# Mutating a nanobody against a PqqD family protein

The target was a PqqD family protein from an Acidobacteriota bacterium: MIAITPATVLRRRSDVRYRRIEGEAVVLRQSAAEVLVLNEVGASVLDLADGERSVGEWIDALAEEYEGNSITLARDVLAFAAELAEAGLLEPVAGRSEP

The starting nanobody, numbered sequentially rather than by an antibody scheme: QVQLQESGGGLVQAGESLRLSCAASGGTSSLKEMGWFRQAPGKEREFVASISLRTGIIYAMDFVKGRFTISRDNSKNTLYLQMNSLKPEDTAVYYCAAGLELRFSTDEEDFDYWGQGTQVTVSS

Backbone model:
């Protein structure tokens, strides 16, 4: 289990393929046998997981886009980051942290 | 102490739809994942789909994509499996399962609680 904080920097693993369908994301990993389906927030997390930005920076970017820039948005983004890392879709960038 | 109770199975013709329900009761606040497995005659029980109870991330076998939809009514602790365009190959006992941990796993041993199953039979 990976501990995810706003300082954590995550990237999509190179073998992750996904596409957006009406705001949701359909994700293939490993083989064609299993898929994941994410809602709009989770899909946006995948878009933002570039290995350069921290989770805190994702929260800030999404707060500008969504009217609800509350503690609820931050909790949701952190939960998605943690679960997508547990699912093997995101990985930490070694030695990176937000200054 | 968690109890899972399936309903909605039955006999249908190919191309028709069924909606399965699974009511969870007992210490349900501890659950992190719920899902469906199925067991065809003479086969091993196989994973169909699951959903994270925190984020709603759906994890599913590709063969059910587009035909089966997993969902949950958070207010009633009820899990659903909508099965459309049913084929004879979908004939199986369908089991509801729940986990204390979210594992994104197809292994039945990674789920902690099980229902008794509901029969779905699809005739050609």
């Amino acid at each position: 289990m990976i501990a995810i904080t706003p300082a954590t920097v995550l990237r999509r693993r190179s073998d992750v393929r996904y596409r957006r369908i009406e705001g949701e994301a359909v994700v293939l990993r490993q083989s064609a046998a299993e898929v994941l389906v994410l809602n709009e927030v989770g899909a946006s997390v995948l878009d933002l997981a570039d290995g350069e930005r921290s989770v805190g920076e994702w929260i800030d970017a999404l707060a500008e886009e969504y009217e609800g820039n509350s503690i609820t948005l931050a909790r949701d983004v952190l939960a998605f980051a943690a679960e997508l890392a547990e699912a093997g879709l995101l990985e930490p960038v070694a030695g990176r942290s937000e200054p | 102490q968690v109890q899972l109770q399936e309903s909605g199975g039955g006999l249908v013709q190919a191309g028709e739809s069924l909606r399965l329900s699974c009511a969870a009761s007992g210490g349900t606040s501890s659950l992190k994942e719920m899902g469906w497995f199925r067991q065809a005659p003479g086969k091993e029980r196989e994973f169909v789909a699951s959903i994270s109870l925190r984020t709603g991330i759906i994890y599913a076998m590709d063969f059910v994509k587009g035909r089966f939809t997993i969902s949950r009514d958070n207010s009633k602790n009820t899990l659903y499996l909508q099965m459309n365009s049913l084929k004879p190959e979908d004939t199986a006992v369908y089991y509801c399962a729940a986990g204390l941990e979210l594992r994104f796993s197809t292994d039945e041993e990674d789920f902690d609680y099980w229902g008794q199953g509901t029969q779905v039979t699809v005739s050609s």

All structures and binding effects described here were inferred by computation, and none was observed experimentally.

(1) Y59F removed the hydroxyl from the binder's Tyr59, in CDR2, which hydrogen-bonded to target Arg29 and lay against Glu34 and Leu36. Predicted affinity decreased sharply relative to the starting design, which remained the reference. No reliable pose was found. Because phenylalanine keeps the ring, the result suggested that this partly charged patch needed a polar group.

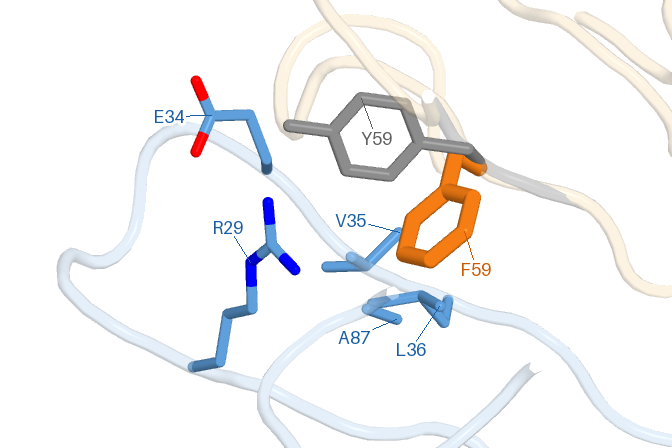
Y59F laid onto the reference pose near target Arg29, Glu34 and Leu36, with the old side chain gray, the new one orange and target residues blue. These views use one predicted model apiece and draw its polar contacts as dashes; the text goes by what most predictions agree on, which may be fewer bonds.

(2) F104I replaced the binder's Phe104, whose ring reached from CDR3 to target Leu36 on a strand and Glu83, Glu86 and Ala87 on a helix. The calculation strongly disfavored it. Ile104 touched only Glu83 and Ala87, and the nanobody shifted, losing backbone hydrogen bonds to target Val35 and Val37 while gaining one to Asn39. A short, branched side chain probably could not span strand and helix.

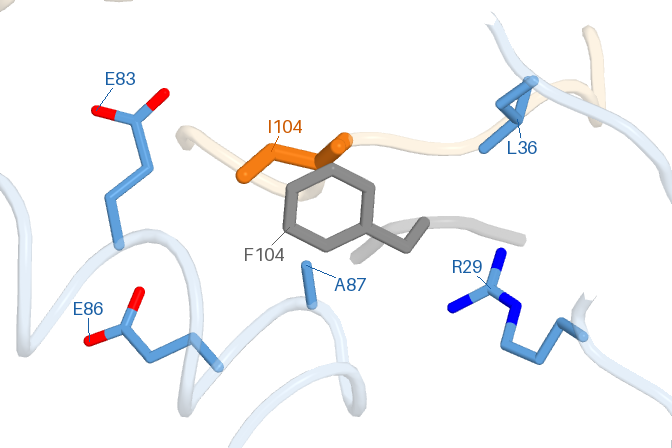
F104I beside target Leu36, Glu83, Glu86 and Ala87.

(3) F104L put leucine in place of the same ring between target Leu36 and the helix. This variant was predicted to bind more weakly, though the drop was smaller than with isoleucine. Leu104 kept only the Leu36 contact. Hydrophobicity alone seemed insufficient without the ring's breadth.

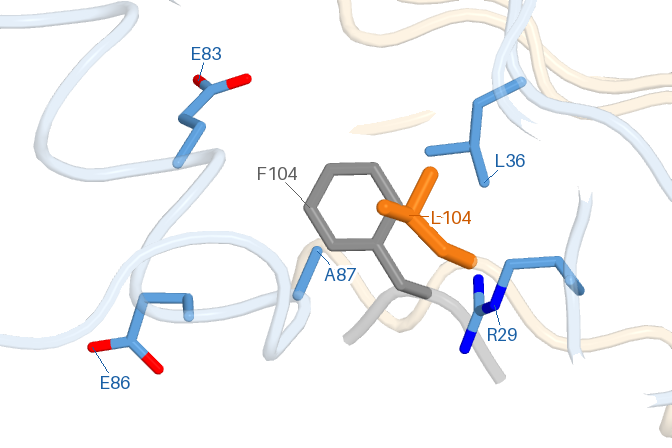
F104L with target Leu36, Glu83, Glu86 and Ala87.

(4) G56W added a bulky indole at the binder's Gly56, a CDR2 residue that only grazed target Val37. Predicted binding was greatly reduced, and the complex could not be modelled with confidence. The loop may have lacked room, or needed a backbone shape that glycine adopts easily.

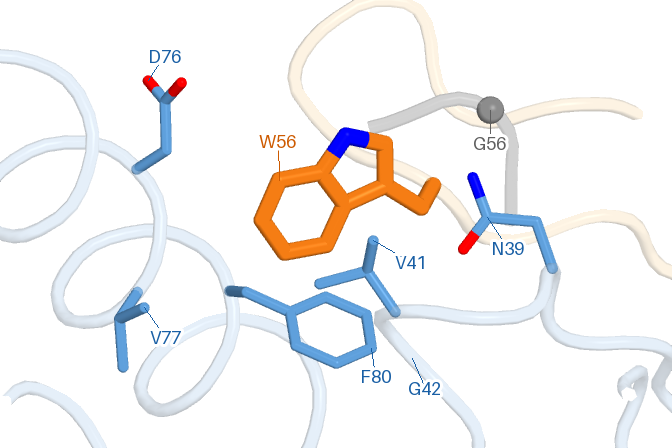
G56W near target Asn39, Val41, Gly42 and Phe80.

(5) I57Q introduced an amide at the binder's Ile57, in CDR2, which nestled against target Leu38, Phe80 and Leu84. The mutation was predicted to be severely damaging and gave no dependable pose. Those nonpolar side chains would offer little to replace the hydrogen bonds an amide makes with water.

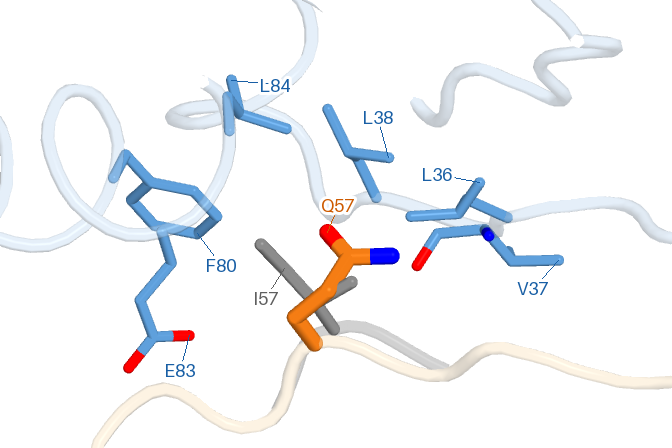
I57Q overlaid on the reference pose at target Leu38, Phe80 and Leu84.

(6) I57N placed a shorter amide where the binder's Ile57 met the same hydrophobic cluster. Predicted affinity decreased steeply, again without a trustworthy pose. The similar results for two amide lengths pointed to polarity as a likely problem.

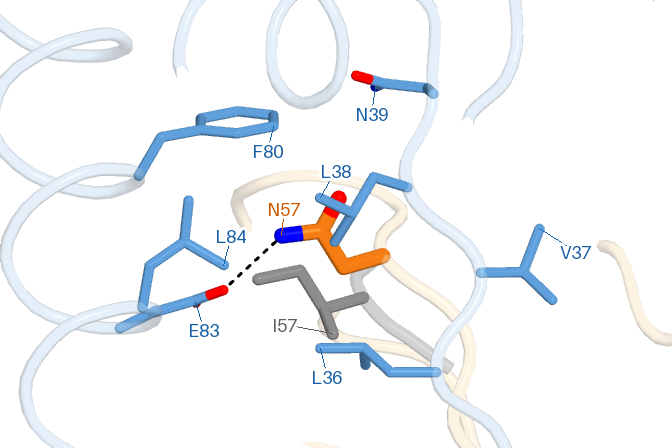
I57N among target Leu38, Phe80 and Leu84.

(7) F104R exchanged the binder's Phe104, with its contacts to target Leu36 and the helix, for a long, positively charged side chain. Predicted binding was reduced. Arg104 hydrogen-bonded to the backbone of target Glu86 and touched Ala87, but lost Leu36 and Glu83 and formed no salt bridge. The new bond apparently did not repay the lost packing.

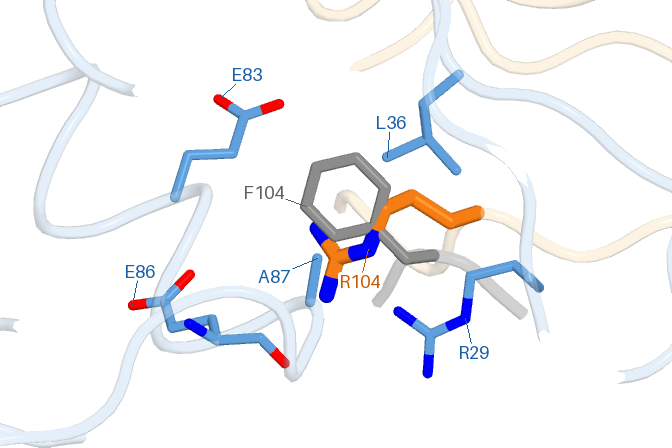
F104R next to target Leu36, Glu83, Glu86 and Ala87.

(8) I57R brought a charge to the position where the binder's Ile57 contacted target Leu38, Phe80 and Leu84. It was heavily disfavored by the calculation, and no convincing pose emerged. Burying a large charged group among nonpolar residues would be expected to be costly.

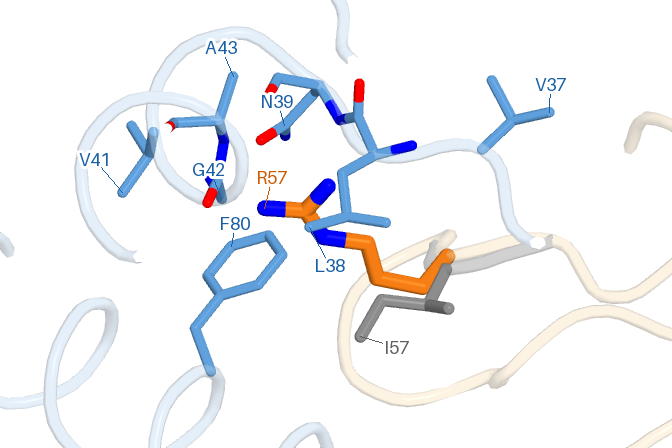
I57R superimposed on the reference pose near target Leu38, Asn39 and Phe80.

(9) L102P altered the binder's Leu102, a CDR3 residue resting against target Glu83. It was predicted to be tolerated, with essentially no change, and was not kept. Pro102 preserved the contact, while the binder's Arg54 gained one with target Arg75 and Phe104 lost its contact with Leu36. Leucine itself did not appear essential here.

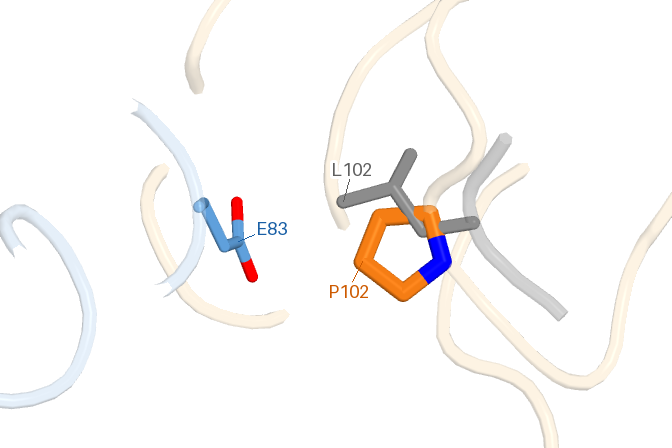
L102P beside target Glu83.

(10) S52K lengthened the binder's Ser52, in CDR2, whose hydroxyl hydrogen-bonded to target Glu83. The variant was predicted to bind far more weakly and could not be placed reliably. Although lysine complements glutamate in charge, it was probably too long for a space that suited serine.

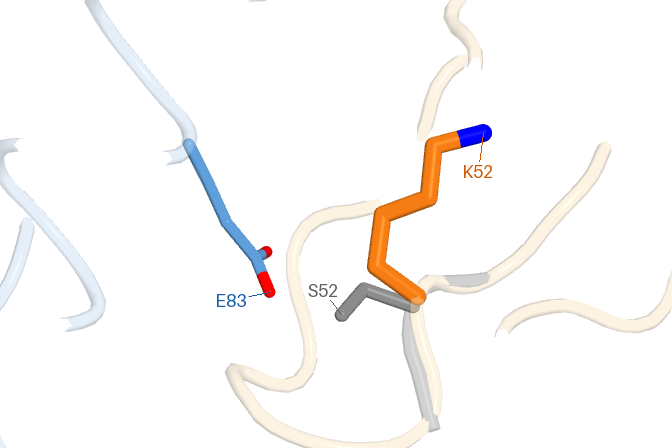
S52K laid onto the reference pose at target Glu83.

(11) Y59V substituted a small hydrophobic residue for the binder's Tyr59, which engaged target Arg29, Glu34 and Leu36. Predicted affinity decreased by a wide margin. Val59 touched Leu36 and Leu38 in a shifted pose, and backbone hydrogen bonds to target Ala33, Val35 and Val37 gave way to bonds with Asn39. A polar side chain at position 59 may have helped keep the binder aligned along the target strand.

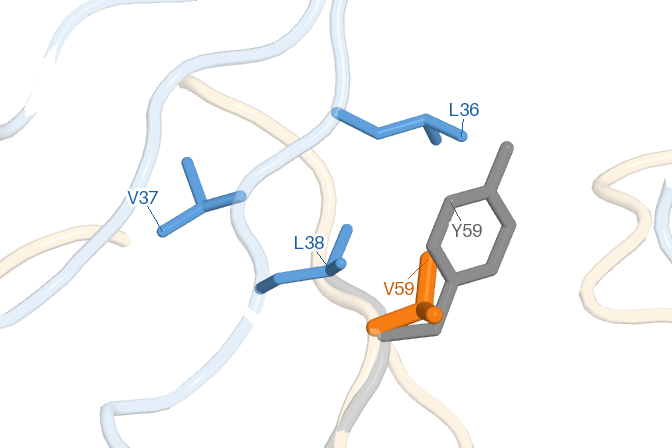
Y59V near target Leu36, Val37 and Leu38, with the old binder laid onto the new pose.

(12) Y59R put a positive charge in place of the binder's Tyr59, the partner of target Arg29, Glu34 and Leu36. The mutation was predicted to be advantageous, and this variant became the reference. Arg59 lay against Glu34 and formed a salt bridge with it. That pairing plausibly outweighed the loss of tyrosine's other contacts and of those from binder Phe104 to target Leu36 and binder Thr106 to target Glu34.

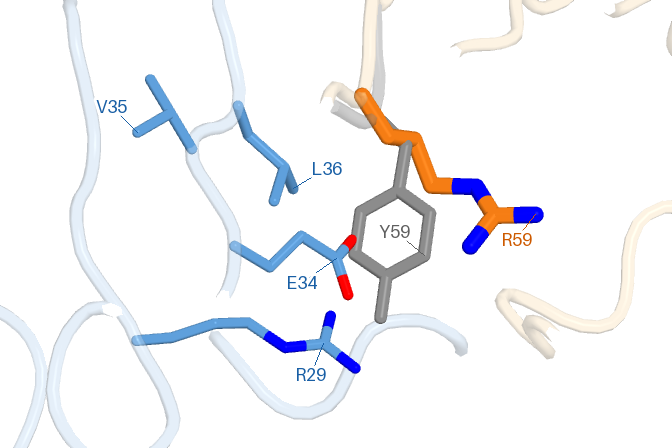
Y59R with target Arg29, Glu34 and Leu36.

(13) R59H replaced the binder's new Arg59, salt-bridged to target Glu34, with an imidazole ring. Predicted binding was improved, so His59 was carried forward in the reference. It hydrogen-bonded to both Arg29 and Glu34 and packed against Glu34 and Leu36. The binder's Phe104 also regained target Leu36 and made a backbone hydrogen bond to Arg29. Histidine can donate and accept hydrogen bonds, which probably suited neighbors of opposite charge, while its ring restored packing.

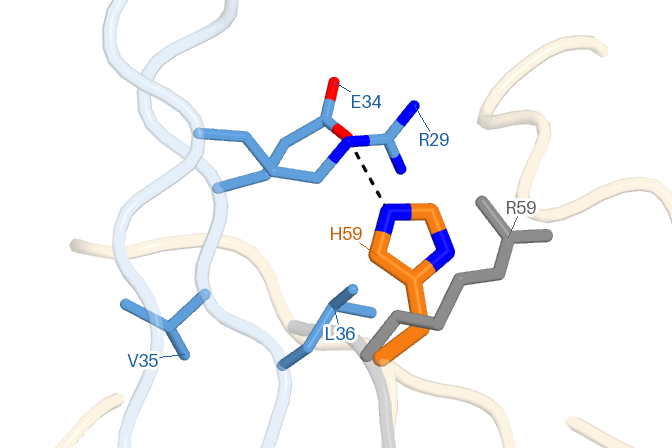
R59H among target Arg29, Glu34 and Leu36.

(14) T55S removed a methyl group from the binder's Thr55, in CDR2, which hydrogen-bonded to target Glu83 and sat against Ala79, Phe80 and Glu83. Predicted affinity decreased relative to the His59 reference. Ser55 kept the hydrogen bond but packed only against Phe80, and the binder's His59 lost its bond to target Arg29. The methyl likely helped seat the loop on the helix.

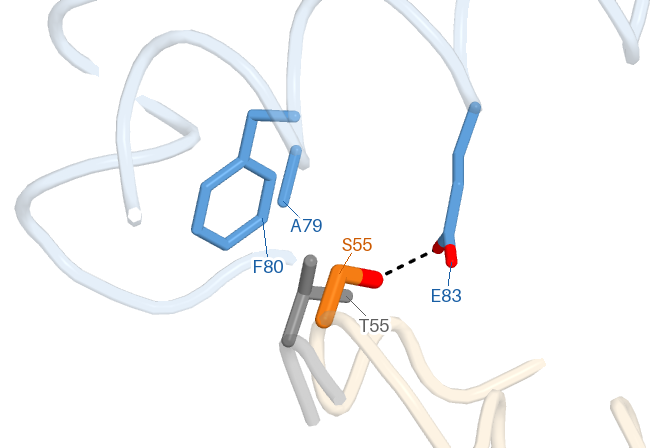
T55S at target Ala79, Phe80 and Glu83.

(15) T55I kept the branching of the binder's Thr55 but removed the hydroxyl that bonded to target Glu83. The calculation disfavored it strongly, more so than serine. Ile55 still touched Ala79, Phe80 and Glu83, but the hydrogen bond was gone, as was that from binder His59 to target Arg29. Together, the two variants suggested that both of threonine's groups contributed, the hydroxyl perhaps more.

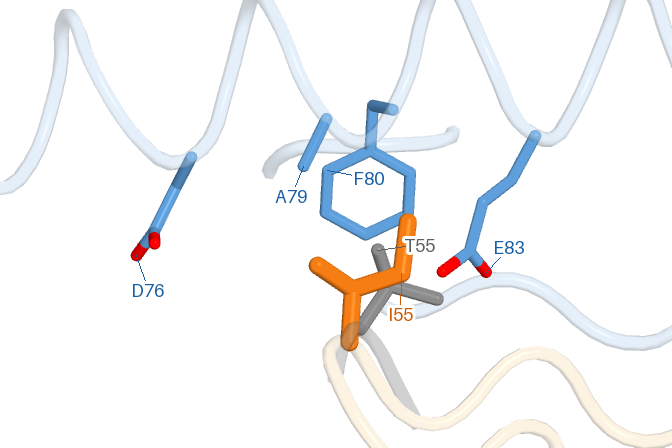
T55I beside target Asp76, Ala79, Phe80 and Glu83.

(16) I57W placed a large aromatic residue where the binder's Ile57 met target Leu38, Phe80 and Leu84. It was predicted to be very damaging. Trp57 kept those contacts, reached Gly42 and hydrogen-bonded to Asn39. However, the binder's Ser52 and Thr55 both lost their hydrogen bonds to target Glu83, which instead formed a salt bridge with binder Arg54. The extra bulk probably displaced the loop, showing how added contacts at one residue can cost its neighbors theirs.

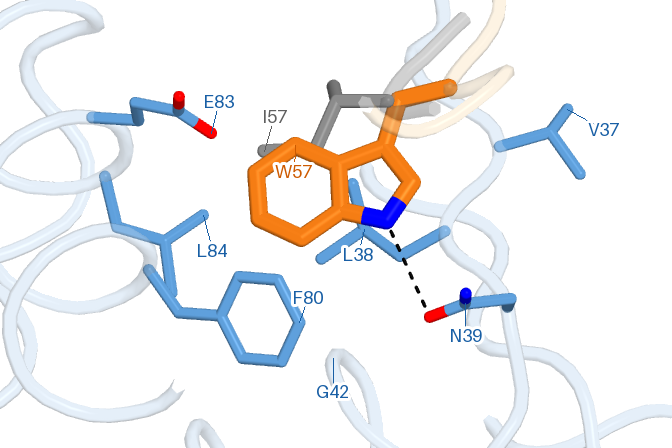
I57W near target Leu38, Asn39, Gly42, Phe80, Glu83 and Leu84.

(17) I57Y offered the hydrophobic cluster of target Leu38, Phe80 and Leu84 a phenol ring instead of the binder's Ile57. The variant was predicted to bind much more weakly, and its pose was too uncertain to interpret. Taken with the other substitutions here, it suggested a site selective for both compact size and nonpolar character.

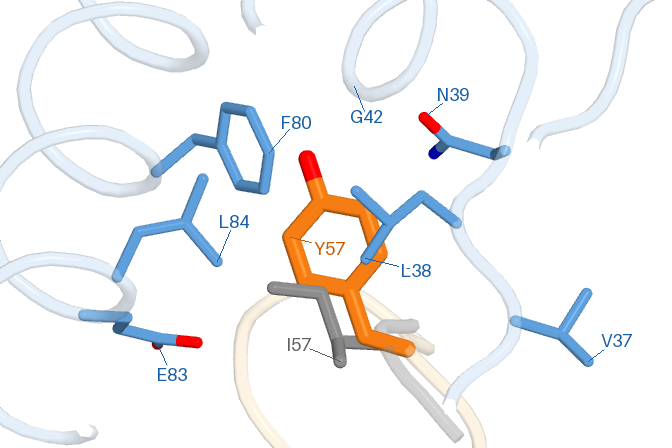
I57Y with target Leu38, Phe80 and Leu84.

(18) I58L moved the branch point of the binder's Ile58, a CDR2 residue whose backbone hydrogen-bonded to that of target Val37. Predicted binding was about unchanged, and the reference stayed as it was. Leu58 kept the bond and added packing against Val37. This position seemed to contribute mainly through its backbone.

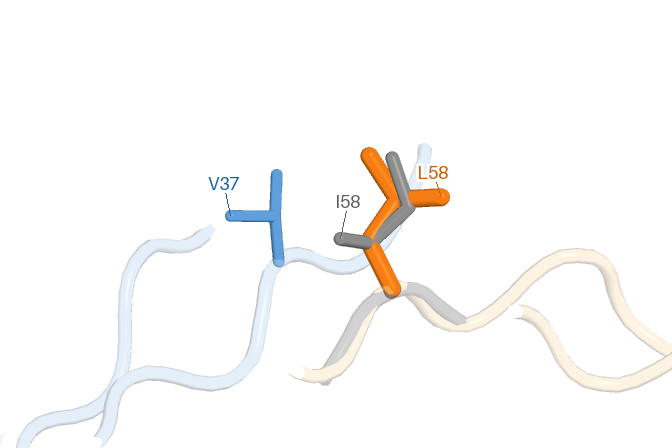
I58L against target Val37.

The best design overall was the variant from paragraph 13, which differed from the start only by Y59H. It had a confidently modelled interface and was predicted to bind more tightly than the starting nanobody: QVQLQESGGGLVQAGESLRLSCAASGGTSSLKEMGWFRQAPGKEREFVASISLRTGIIHAMDFVKGRFTISRDNSKNTLYLQMNSLKPEDTAVYYCAAGLELRFSTDEEDFDYWGQGTQVTVSS

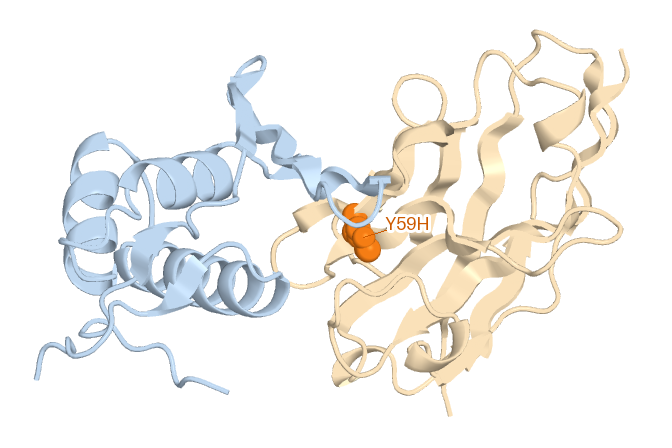
The whole final complex, with the target pale blue, the binder pale orange and the side chain that differs from the start shown as orange spheres.

Against this target, the predictions favored a binder that paired with a strand and covered the neighboring helix. The backbones of binder Ile58, Ala60 and Asp62 hydrogen-bonded to target Val37, Val35 and Ala33, and both variants that slid out of this alignment were strongly disfavored. Beside that strand, binder position 59 did best with a polar side chain able to engage target Arg29 or Glu34, above all histidine, which reached both.

Toward the helix, the calculations preferred small hydroxyl residues facing target Glu83: serine at binder position 52 and threonine at 55. They also favored compact, hydrophobic isoleucine at 57, against target Leu38, Phe80 and Leu84, and a broad phenylalanine ring at 104, spanning target Leu36 and the helix. Binder positions 58 and 102 each tolerated the one substitution tried. The changes to avoid, as predicted, were bulk at 52, 56 or 57, polar or charged groups at 57, purely nonpolar side chains at 59, and loss of either the hydroxyl or methyl at 55 or of the ring at 104.